# A nanobody against a Mycoplasmoides FMN reductase

The target is an NADPH-dependent FMN reductase from Mycoplasmoides. The site combines two stretches of its chain, each part helix and part loop.

Target sequence: MNDYLIIVGSNSPNSINNKIAMQLQNKINCDLIYLKDYDVPLYSIMIENQGIPKLIKDLENRLKKYKTIILFTPEHNGYLPSFVKNIFDWLSRDFNFKNGQYFNDQSLFIVCVSPGPSGGESVRKISSNLLKYSGAKIIGTYGIGSYSDDKNFNYDIQKIQNYIMN

Starting nanobody: QVQLQESGGGLVQAGGSLRLSCAASGSLVRTNPFGWYRQAPGKEREFVAAIYVSDVTNYADSVKGRFTISRDNAKNTVYLQMNSLKPEDTAVYYCAVKLSEDFGGLYWGQGTQVTVSS

The predicted pose of the binder on its target:
């Protein structure tokens, strides 16, 4: 079982969250996946009547192999991107997880990188509170504000590493 | 009000078979996905099988090929046919339903004991 998985919750082509996620991946030498690759229809009971989408089953099998999940997410109107919320909704419907707890006993760390100064303060706060229903142990959040391509983020990467490994 | 009543448990020798039934209130079986879970002494409750409204089914690896989940909409009942039983299948078996308007939670029956002797 690997200790760490980075999951990237952006579907933007030049995602600043992905850029920082890849720097962390290189620093700690862990696995990384993109949630956008789990392209499932918008949740509805009509679709669930045919069973849980295969891509959701694939994601479940991948996630369960890791002790700690690091979620990199942009802030969309104060919260997670809609497609990320949709994936999490689907995960909660699977009978593999009693009580919908798709992050049961896993540690979750949440990172947001933003061009504005807040580093996604709202998405980090709201998702931390709401993802407790997933069964995750929220071990912290980190915001990187005022992103630009010409800045160095080695300090932030080191801080994140220290939080998730200690 | 969700009411689920399991029946059909009992003592059986290894290699034997049992069929569990879950009688549900209202018309829940026709309109909602159902599952079976089990809990052995000293262990956490674990998933066994699920059936969706179109009769798509899923099974835990430990029971594939031996257990079959099915339903009868007219009787509002879900079944678990358990064949080639092993002592490790000994547990309390619970029926469960997921409601579309109560996202993330399960409603459970009271359970029925299955004991497989060697």
């Amino acid at each position: 079982m690997n200790d760490y998985l980075i999951i990237v919750g952006s579907n933007s082509p030049n995602s600043i969250n992905n850029k920082i996620a890849m720097q962390l991946q290189n620093k700690i030498n862990c696995d990384l996946i993109y949630l956008k690759d789990y392209d499932v229809p918008l949740y509805s009971i009509m679709i669930e009547n045919q069973g849980i989408p295969k891509l959701i089953k694939d994601l479940e099998n991948r996630l369960k192999k890791y002790k700690t999940i690091i979620l990199f997410t942009p802030e969309h109107n104060g919260y997670l991107p809609s497609f990320v919320k949709n994936i999490f909704d689907w995960l909660s419907r699977d009978f593999n997880f009693k009580n919908g707890q798709y992050f049961n006993d896993q540690s979750l760390f949440i990172v947001c990188v933003s061009p504005g100064p807040s580093g996604g303060e709202s998405v980090r706060k709201i998702s931390s509170n709401l993802l407790k229903y997933s069964g995750a142990k929220i071990i912290g959040t980190y915001g990187i504000g005022s992103y630009s391509d010409d800045k160095n983020f080695n300090y932030d990467i080191q801080k994140i590493q220290n939080y998730i490994m200690n | 009000q969700v009411q689920l009543q399991e029946s059909g448990g009992g003592l059986v020798q290894a290699g034997g078979s049992l069929r569990l039934s879950c009688a549900a209130s209202g018309s829940l079986v026709r309109t909602n996905p159902f599952g079976w879970y089990r809990q052995a002494p000293g262990k956490e409750r674990e998933f066994v099988a699920a059936i969706y409204v179109s009769d798509v089914t899923n099974y835990a690896d430990s029971v594939k090929g031996r257990f079959t989940i099915s339903r009868d909409n007219a009787k509002n009942t879900v079944y678990l046919q358990m064949n080639s039983l092993k002592p490790e299948d000994t547990a309390v078996y619970y029926c469960a339903v997921k409601l579309s308007e109560d996202f993330g939670g399960l409603y459970w029956g009271q359970g029925t004991q299955v004991t497989v002797s060697s």

Binding outcomes here come from scoring predicted interfaces, so neither they nor the structures are measured. Numbering is sequential along each chain, with no antibody scheme.

In the starting model, target Phe95 lies among binder Pro33, Tyr37, Phe47, Ala50, Lys98 and Leu106. CDR2 covers target Glu48 to Ile52, while CDR3 crosses target Arg93. Both chains have a Lys98. Each mutant is made from, and compared with, the best design so far, the baseline.

## CDR2 and the edges of the site

The first mutant changes binder Tyr52 to Glu, Val53 to Asn, Asn58 to Asp and Ala96 to Val, and the prediction is essentially unchanged. Tyr52 rests against target Glu48, Gly51 and Ile52. Glutamate keeps Ile52 and forms a salt bridge with target Lys57, but also approaches the like charge of Asp94. Asn53 hydrogen-bonds to target Asn49 as binder Ser54 loses its bonds there, Asp58 finds no lasting partner, and Val96 in CDR3 meets target Phe95. Gains and losses may cancel, and the baseline stays.

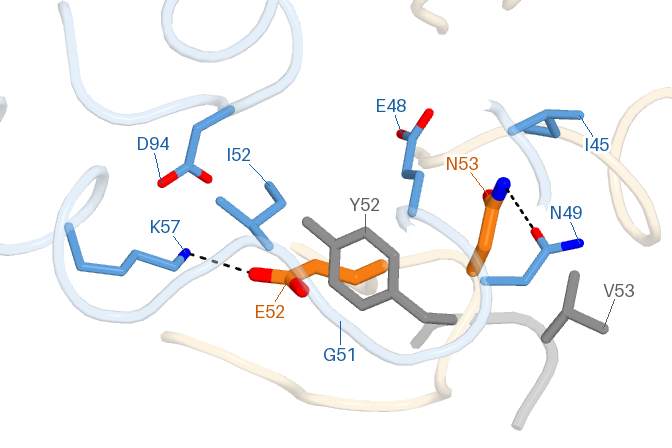
Binder Tyr52 to Glu and Val53 to Asn, old side chains in gray and new in orange, with target residues including Asn49, Ile52 and Lys57 in blue. Throughout, dashed lines are the polar contacts of just the one model drawn; the text goes by what most predictions agree on, which may be fewer bonds.

Swapping Asp55 to Gly in CDR2 and Gly105 to Lys in CDR3 gives a predicted gain, and both enter the baseline. Position 55 has no persistent target contact either way, and Lys105 gives up the glycine's faint touch on target Asn99. The contacts do not explain the improvement.

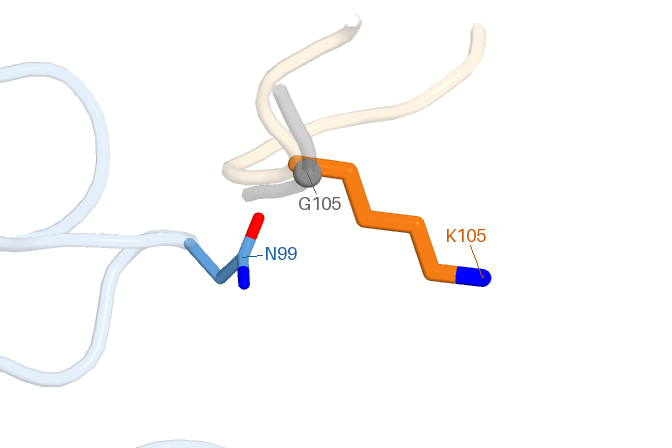
Binder Gly105 to Lys, shown with target Asn99.

## The surface around target Arg93 and Phe95

Val53 to Leu and Ser54 to Asn in CDR2, with Lys98 to Phe and Gly104 to Asn in CDR3, bring a large predicted loss. In the baseline, the CDR2 pair holds target Asn49 and Gln50. Binder Lys98 lies along target Arg93 and Phe95 and bonds to the backbone of Ser92, while Gly104 pairs backbones with target Gly100. Phenylalanine cannot supply lysine's side-chain hydrogen bond, which may matter, but the mutant cannot be placed reliably on the target.

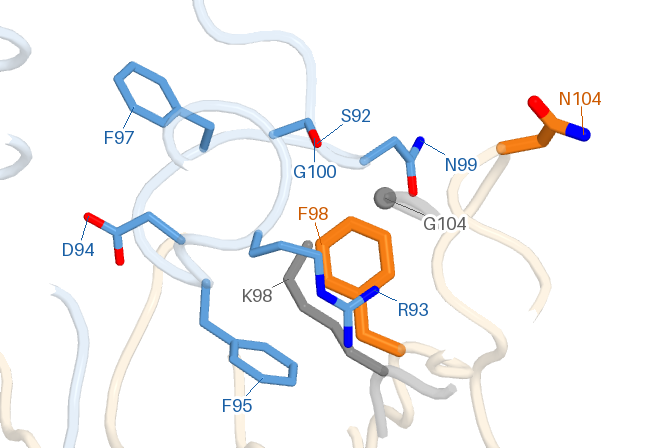
Binder Lys98 to Phe and Gly104 to Asn, with target Ser92, Arg93, Phe95 and Gly100.

With binder Tyr52 to Ser and Phe103 to Ile, the modelled interaction gets weaker. Serine loses the tyrosine's reach across target Glu48, Gly51, Ile52 and Phe95. In CDR3, isoleucine keeps target Tyr43 and Arg93 but lets go of Asp89. Binder Lys98 picks up hydrogen bonds, while Tyr37 loses its bond to the backbone of target Phe95. Removing either aromatic ring could account for the result.

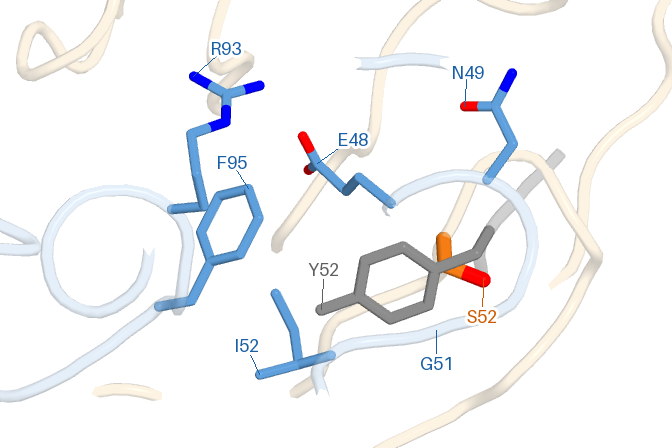
Binder Tyr52 to Ser, with target Glu48, Gly51, Ile52 and Phe95.

Pro33 to Tyr, a single swap in CDR1, is strongly disfavored by the calculation. The compact proline sits directly against target Phe95, and with tyrosine no convincing complex emerges. The likely reading is that a large ring does not fit beside the target's own.

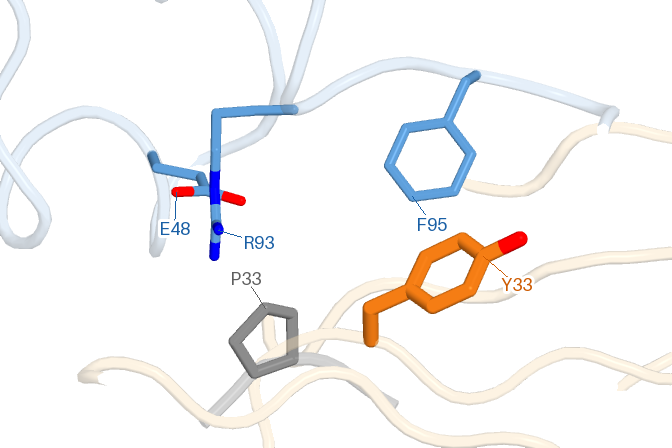
Binder Pro33 to Tyr, with target Glu48, Arg93 and Phe95.

The mutant carrying binder Asn58 to Leu and Gly104 to Asp badly underperforms in silico. Asn58 only grazes target Lys57, whereas Gly104 makes the backbone bond to target Gly100. The new binding mode is uncertain. Leucine may suit its polar surroundings poorly, or a carboxylate may be costly where the backbones meet.

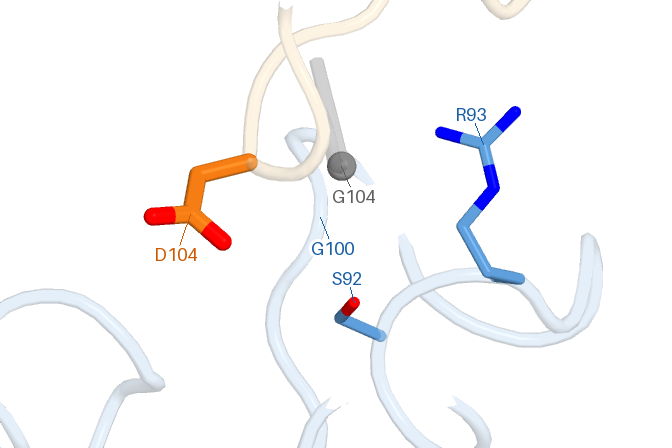
Binder Gly104 to Asp, with target Ser92, Arg93 and Gly100.

Changing binder Gly35 to Gln, Val53 to Ser, Asn58 to Ser and Leu99 to Arg produces a large predicted loss. In the baseline, Gly35 of CDR1 just reaches target Phe95, Val53 leans on target Asn49, and the Leu99 backbone bonds to target Arg93. Glutamine might crowd Phe95, though without a dependable model of the complex no swap can be singled out.

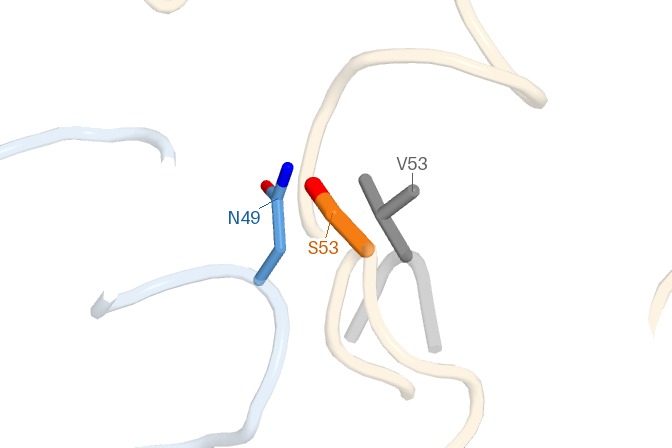
Binder Val53 to Ser with target Asn49, the mutant superimposed on the earlier design's pose.

Ser100 to Ala in CDR3 makes little difference to the calculation and is not kept. Both side chains contact target Ile45, so the hydroxyl appears dispensable against this hydrophobic neighbor.

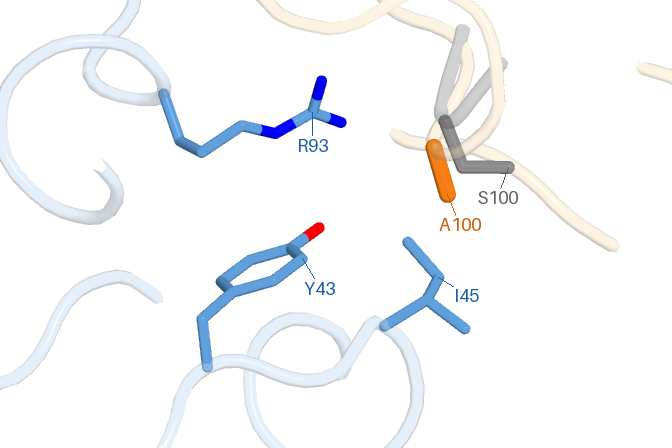
Binder Ser100 to Ala, with target Tyr43, Ile45 and Arg93.

Binder Pro33 to Lys, Gly35 to Tyr, Val53 to Tyr and Lys98 to Met together make the modelled interaction much weaker. Pro33, Gly35 and Lys98 of the binder all border target Phe95, and the mutant has no well-defined placement. Added bulk around that ring is a plausible cause, as is losing the lysine's bond to target Ser92.

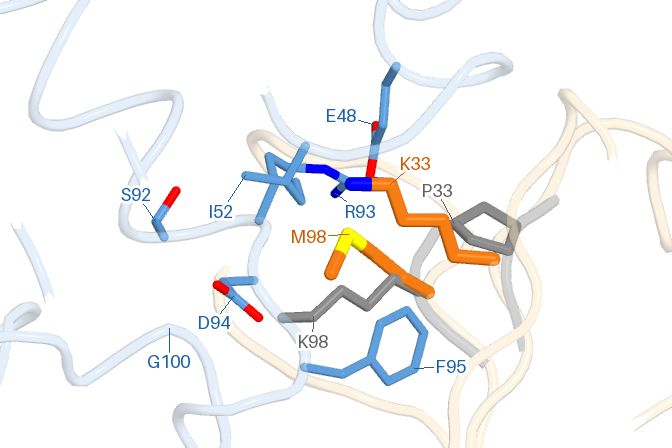
Binder Lys98 to Met and Pro33 to Lys, overlaid on the earlier design's pose, with target Ser92, Arg93 and Phe95.

## CDR3 and the target loop from Asp94 to Gly100

Leu106 to Asn in CDR3 yields a large predicted gain and becomes the baseline. Leucine lies against target Phe95 and Lys98. Asparagine instead settles against target Asn99 and hydrogen-bonds to it through its own backbone, while framework Tyr37 gains contact with target Lys98. This swap stands alone, so it earns the credit. A smaller, polar residue seems to let CDR3 lie more comfortably along this polar part of the loop.

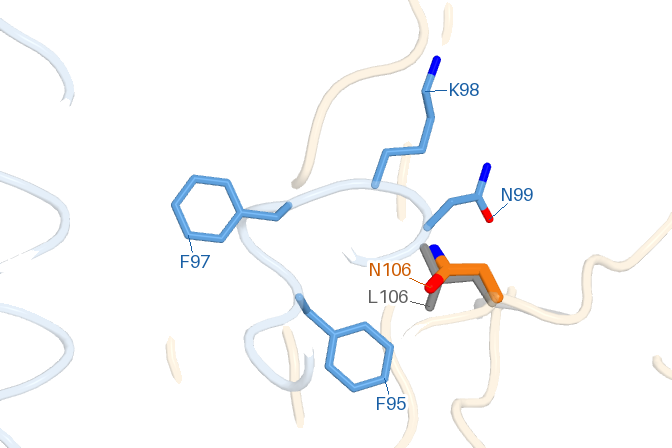
Binder Leu106 to Asn, with target Phe95, Phe97, Lys98 and Asn99.

The combination of binder Asn58 to His, Val97 to Met, Phe103 to Glu and Gly104 to Ser is heavily disfavored by the calculation. Positions 58 and 97 remain marginal contacts, and Ser104 adds hydrogen bonds to target Ser92 and Arg93. Glu103, however, loses the ring's contacts with target Tyr43 and Asp89 and the backbone bond to Arg93, which it now only brushes. That makes it the leading suspect.

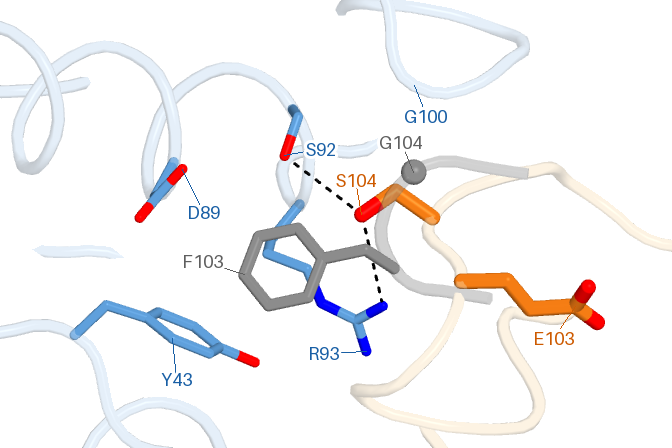
Binder Gly104 to Ser and Phe103 to Glu, with target Tyr43, Asp89, Ser92 and Arg93.

Gly35 to Ile in CDR1 sharply underperforms in silico. Even without a side chain, this position lightly contacts target Phe95, and isoleucine leaves no trustworthy bound arrangement. Glycine probably provides room for the ring, which fits the losses in the mutants carrying glutamine or tyrosine here.

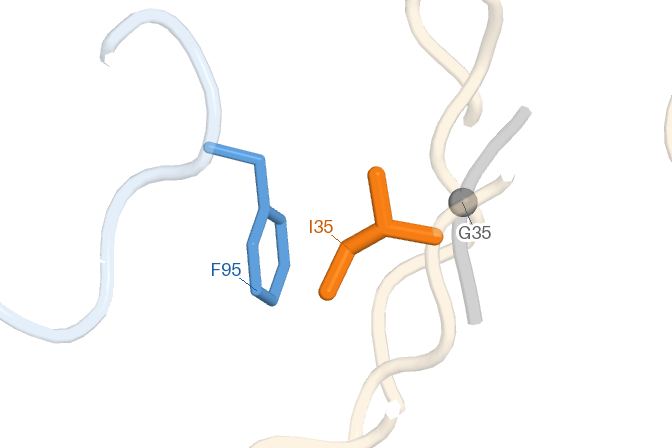
Binder Gly35 to Ile, with target Phe95.

Binder Gly104 to Ser, now alone, comes out about level in the calculation, so glycine stays. Serine preserves the backbone bond to target Gly100 and adds contact with Ser92. A small side chain is apparently tolerated, which points to the other swaps in the earlier mutant containing Ser104.

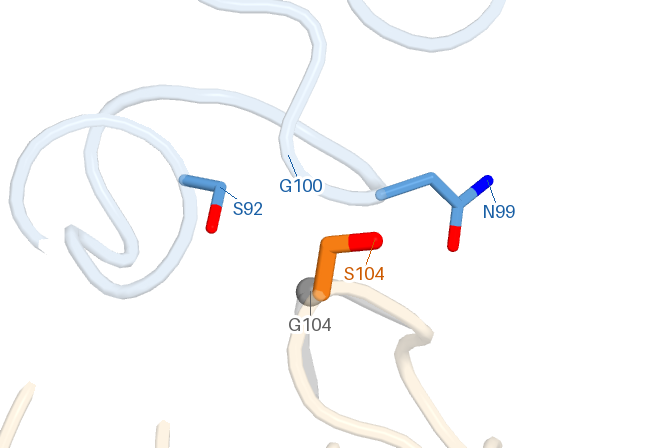
Binder Gly104 to Ser, with target Ser92, Asn99 and Gly100.

## Around target Lys57, Tyr43 and Arg93

Binder Asn58 to Gln, Lys98 to Asn, Leu99 to Arg and Ser100 to Thr add up to a large predicted loss. Gln58 now hydrogen-bonds to target Lys57, Asp94 and Asn96. Asn98 trades the lysine's packing along target Arg93 for hydrogen bonds, Arg99 keeps the backbone bond to that residue, and Thr100 meets target Ile45. These contacts do not readily explain the loss, and they show that extra hydrogen bonds need not improve a prediction.

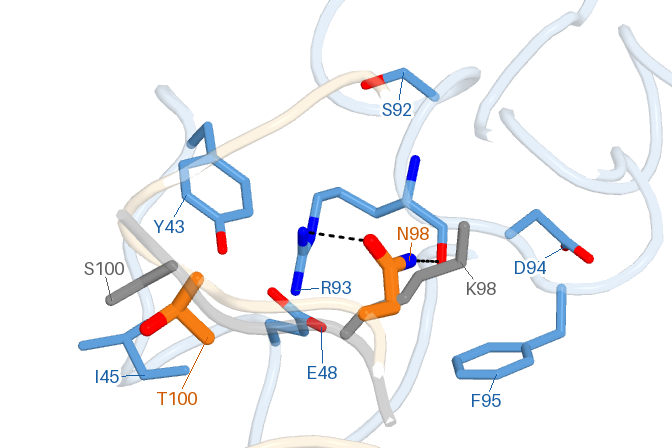
Binder Lys98 to Asn and Ser100 to Thr, with target Ile45, Arg93 and Phe95.

With binder Phe103 to Ile by itself, the modelled interaction weakens. Isoleucine still touches target Tyr43 and Arg93 but loses Asp89 and the backbone bond to Arg93. New contacts from binder Ser100 and Trp108 do not compensate. Hydrophobicity alone seems insufficient, and a broad, flat ring probably covers this patch better.

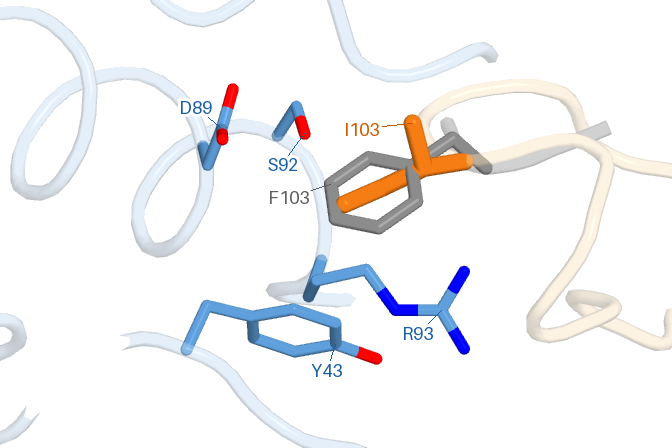
Binder Phe103 to Ile, with target Tyr43, Asp89, Ser92 and Arg93.

The mutant with binder Thr31 to Glu, Val53 to Gly, Asn58 to Asp and Ser100 to Ala outperforms the baseline in silico and replaces it. Asp58 turns a glancing contact with target Lys57 into a salt bridge, despite the nearby Asp94. Gly53 largely releases target Asn49, while binder Tyr52 gains contact with Asn49 and Phe95. Glu31 in CDR1 has no regular partner, and Ala100 merely skims target Arg93. The bridge and the tyrosine's fit may both help, but neither is isolated, and Asp58 forms no such bridge in the first mutant.

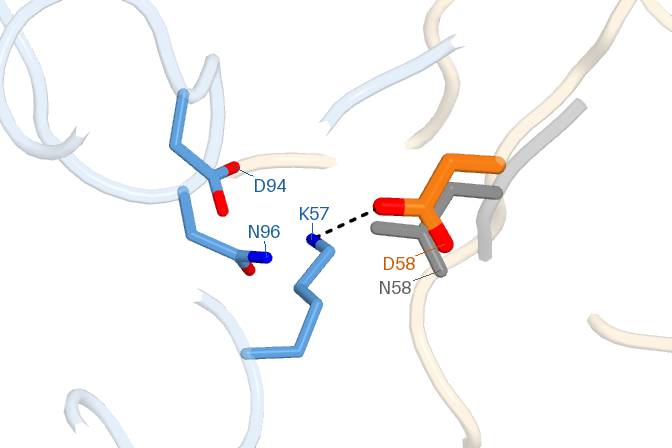
Binder Asn58 to Asp, with target Lys57, Asp94 and Asn96.

Swapping binder Tyr52 to Val, Gly53 to Val, Lys98 to Arg and Leu99 to Gly leaves the modelled interaction far weaker. Val52 loses target Glu48, Ile52 and Phe95, although Val53 regains Asn49. Arg98 bonds widely to the target backbone, and Gly99 retains its bond to target Arg93, but binder Phe103 and Gly104 lose their backbone bonds. Reduced CDR2 coverage and a shifted CDR3 could each contribute, and none of these swaps is kept.

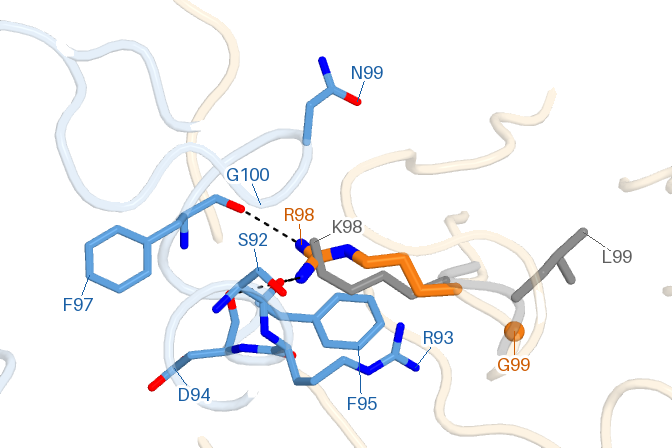
Binder Lys98 to Arg and Leu99 to Gly, with target Ser92, Arg93, Asp94, Phe95 and Phe97.

## The whole interface

The best design carries Thr31 to Glu, Val53 to Gly, Asp55 to Gly, Asn58 to Asp, Ser100 to Ala, Gly105 to Lys and Leu106 to Asn. It shows a large predicted gain over the start, with a confidently modelled interface.

Final nanobody: QVQLQESGGGLVQAGGSLRLSCAASGSLVRENPFGWYRQAPGKEREFVAAIYGSGVTDYADSVKGRFTISRDNAKNTVYLQMNSLKPEDTAVYYCAVKLAEDFGKNYWGQGTQVTVSS

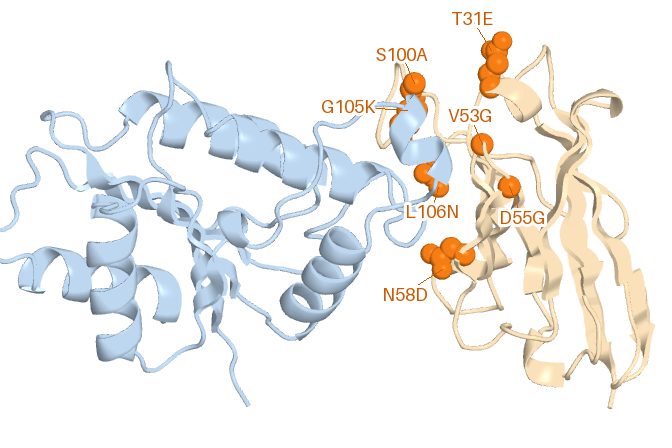
The final complex, with the target in pale blue, the binder in pale orange and side chains that differ from the start as orange spheres.

The predictions favor a binder that surrounds target Phe95 without crowding it. That means compact Pro33 and Gly35, alongside Tyr37, Phe47 and Ala50, which contact the ring but are never varied. In CDR3 they favor aromatic Phe103 against target Tyr43, Asp89 and Arg93, a small residue at 104 pairing backbones with target Gly100, and polar Asn106 beside target Asn99.

Other preferences rest on combined swaps and are less certain. Binder Lys98 offers a long chain along target Arg93 and Phe95, and every mutant replacing it fares much worse in silico. Tyr52 covers the target from Glu48 to Ile52, though a mutant with glutamate there holds level, and Asp58 can pair with target Lys57. Binder positions 53 and 100 look more forgiving. The calculations argue against bulk at 33 or 35, against removing the ring at 103, and against giving up broad packing simply to add hydrogen bonds.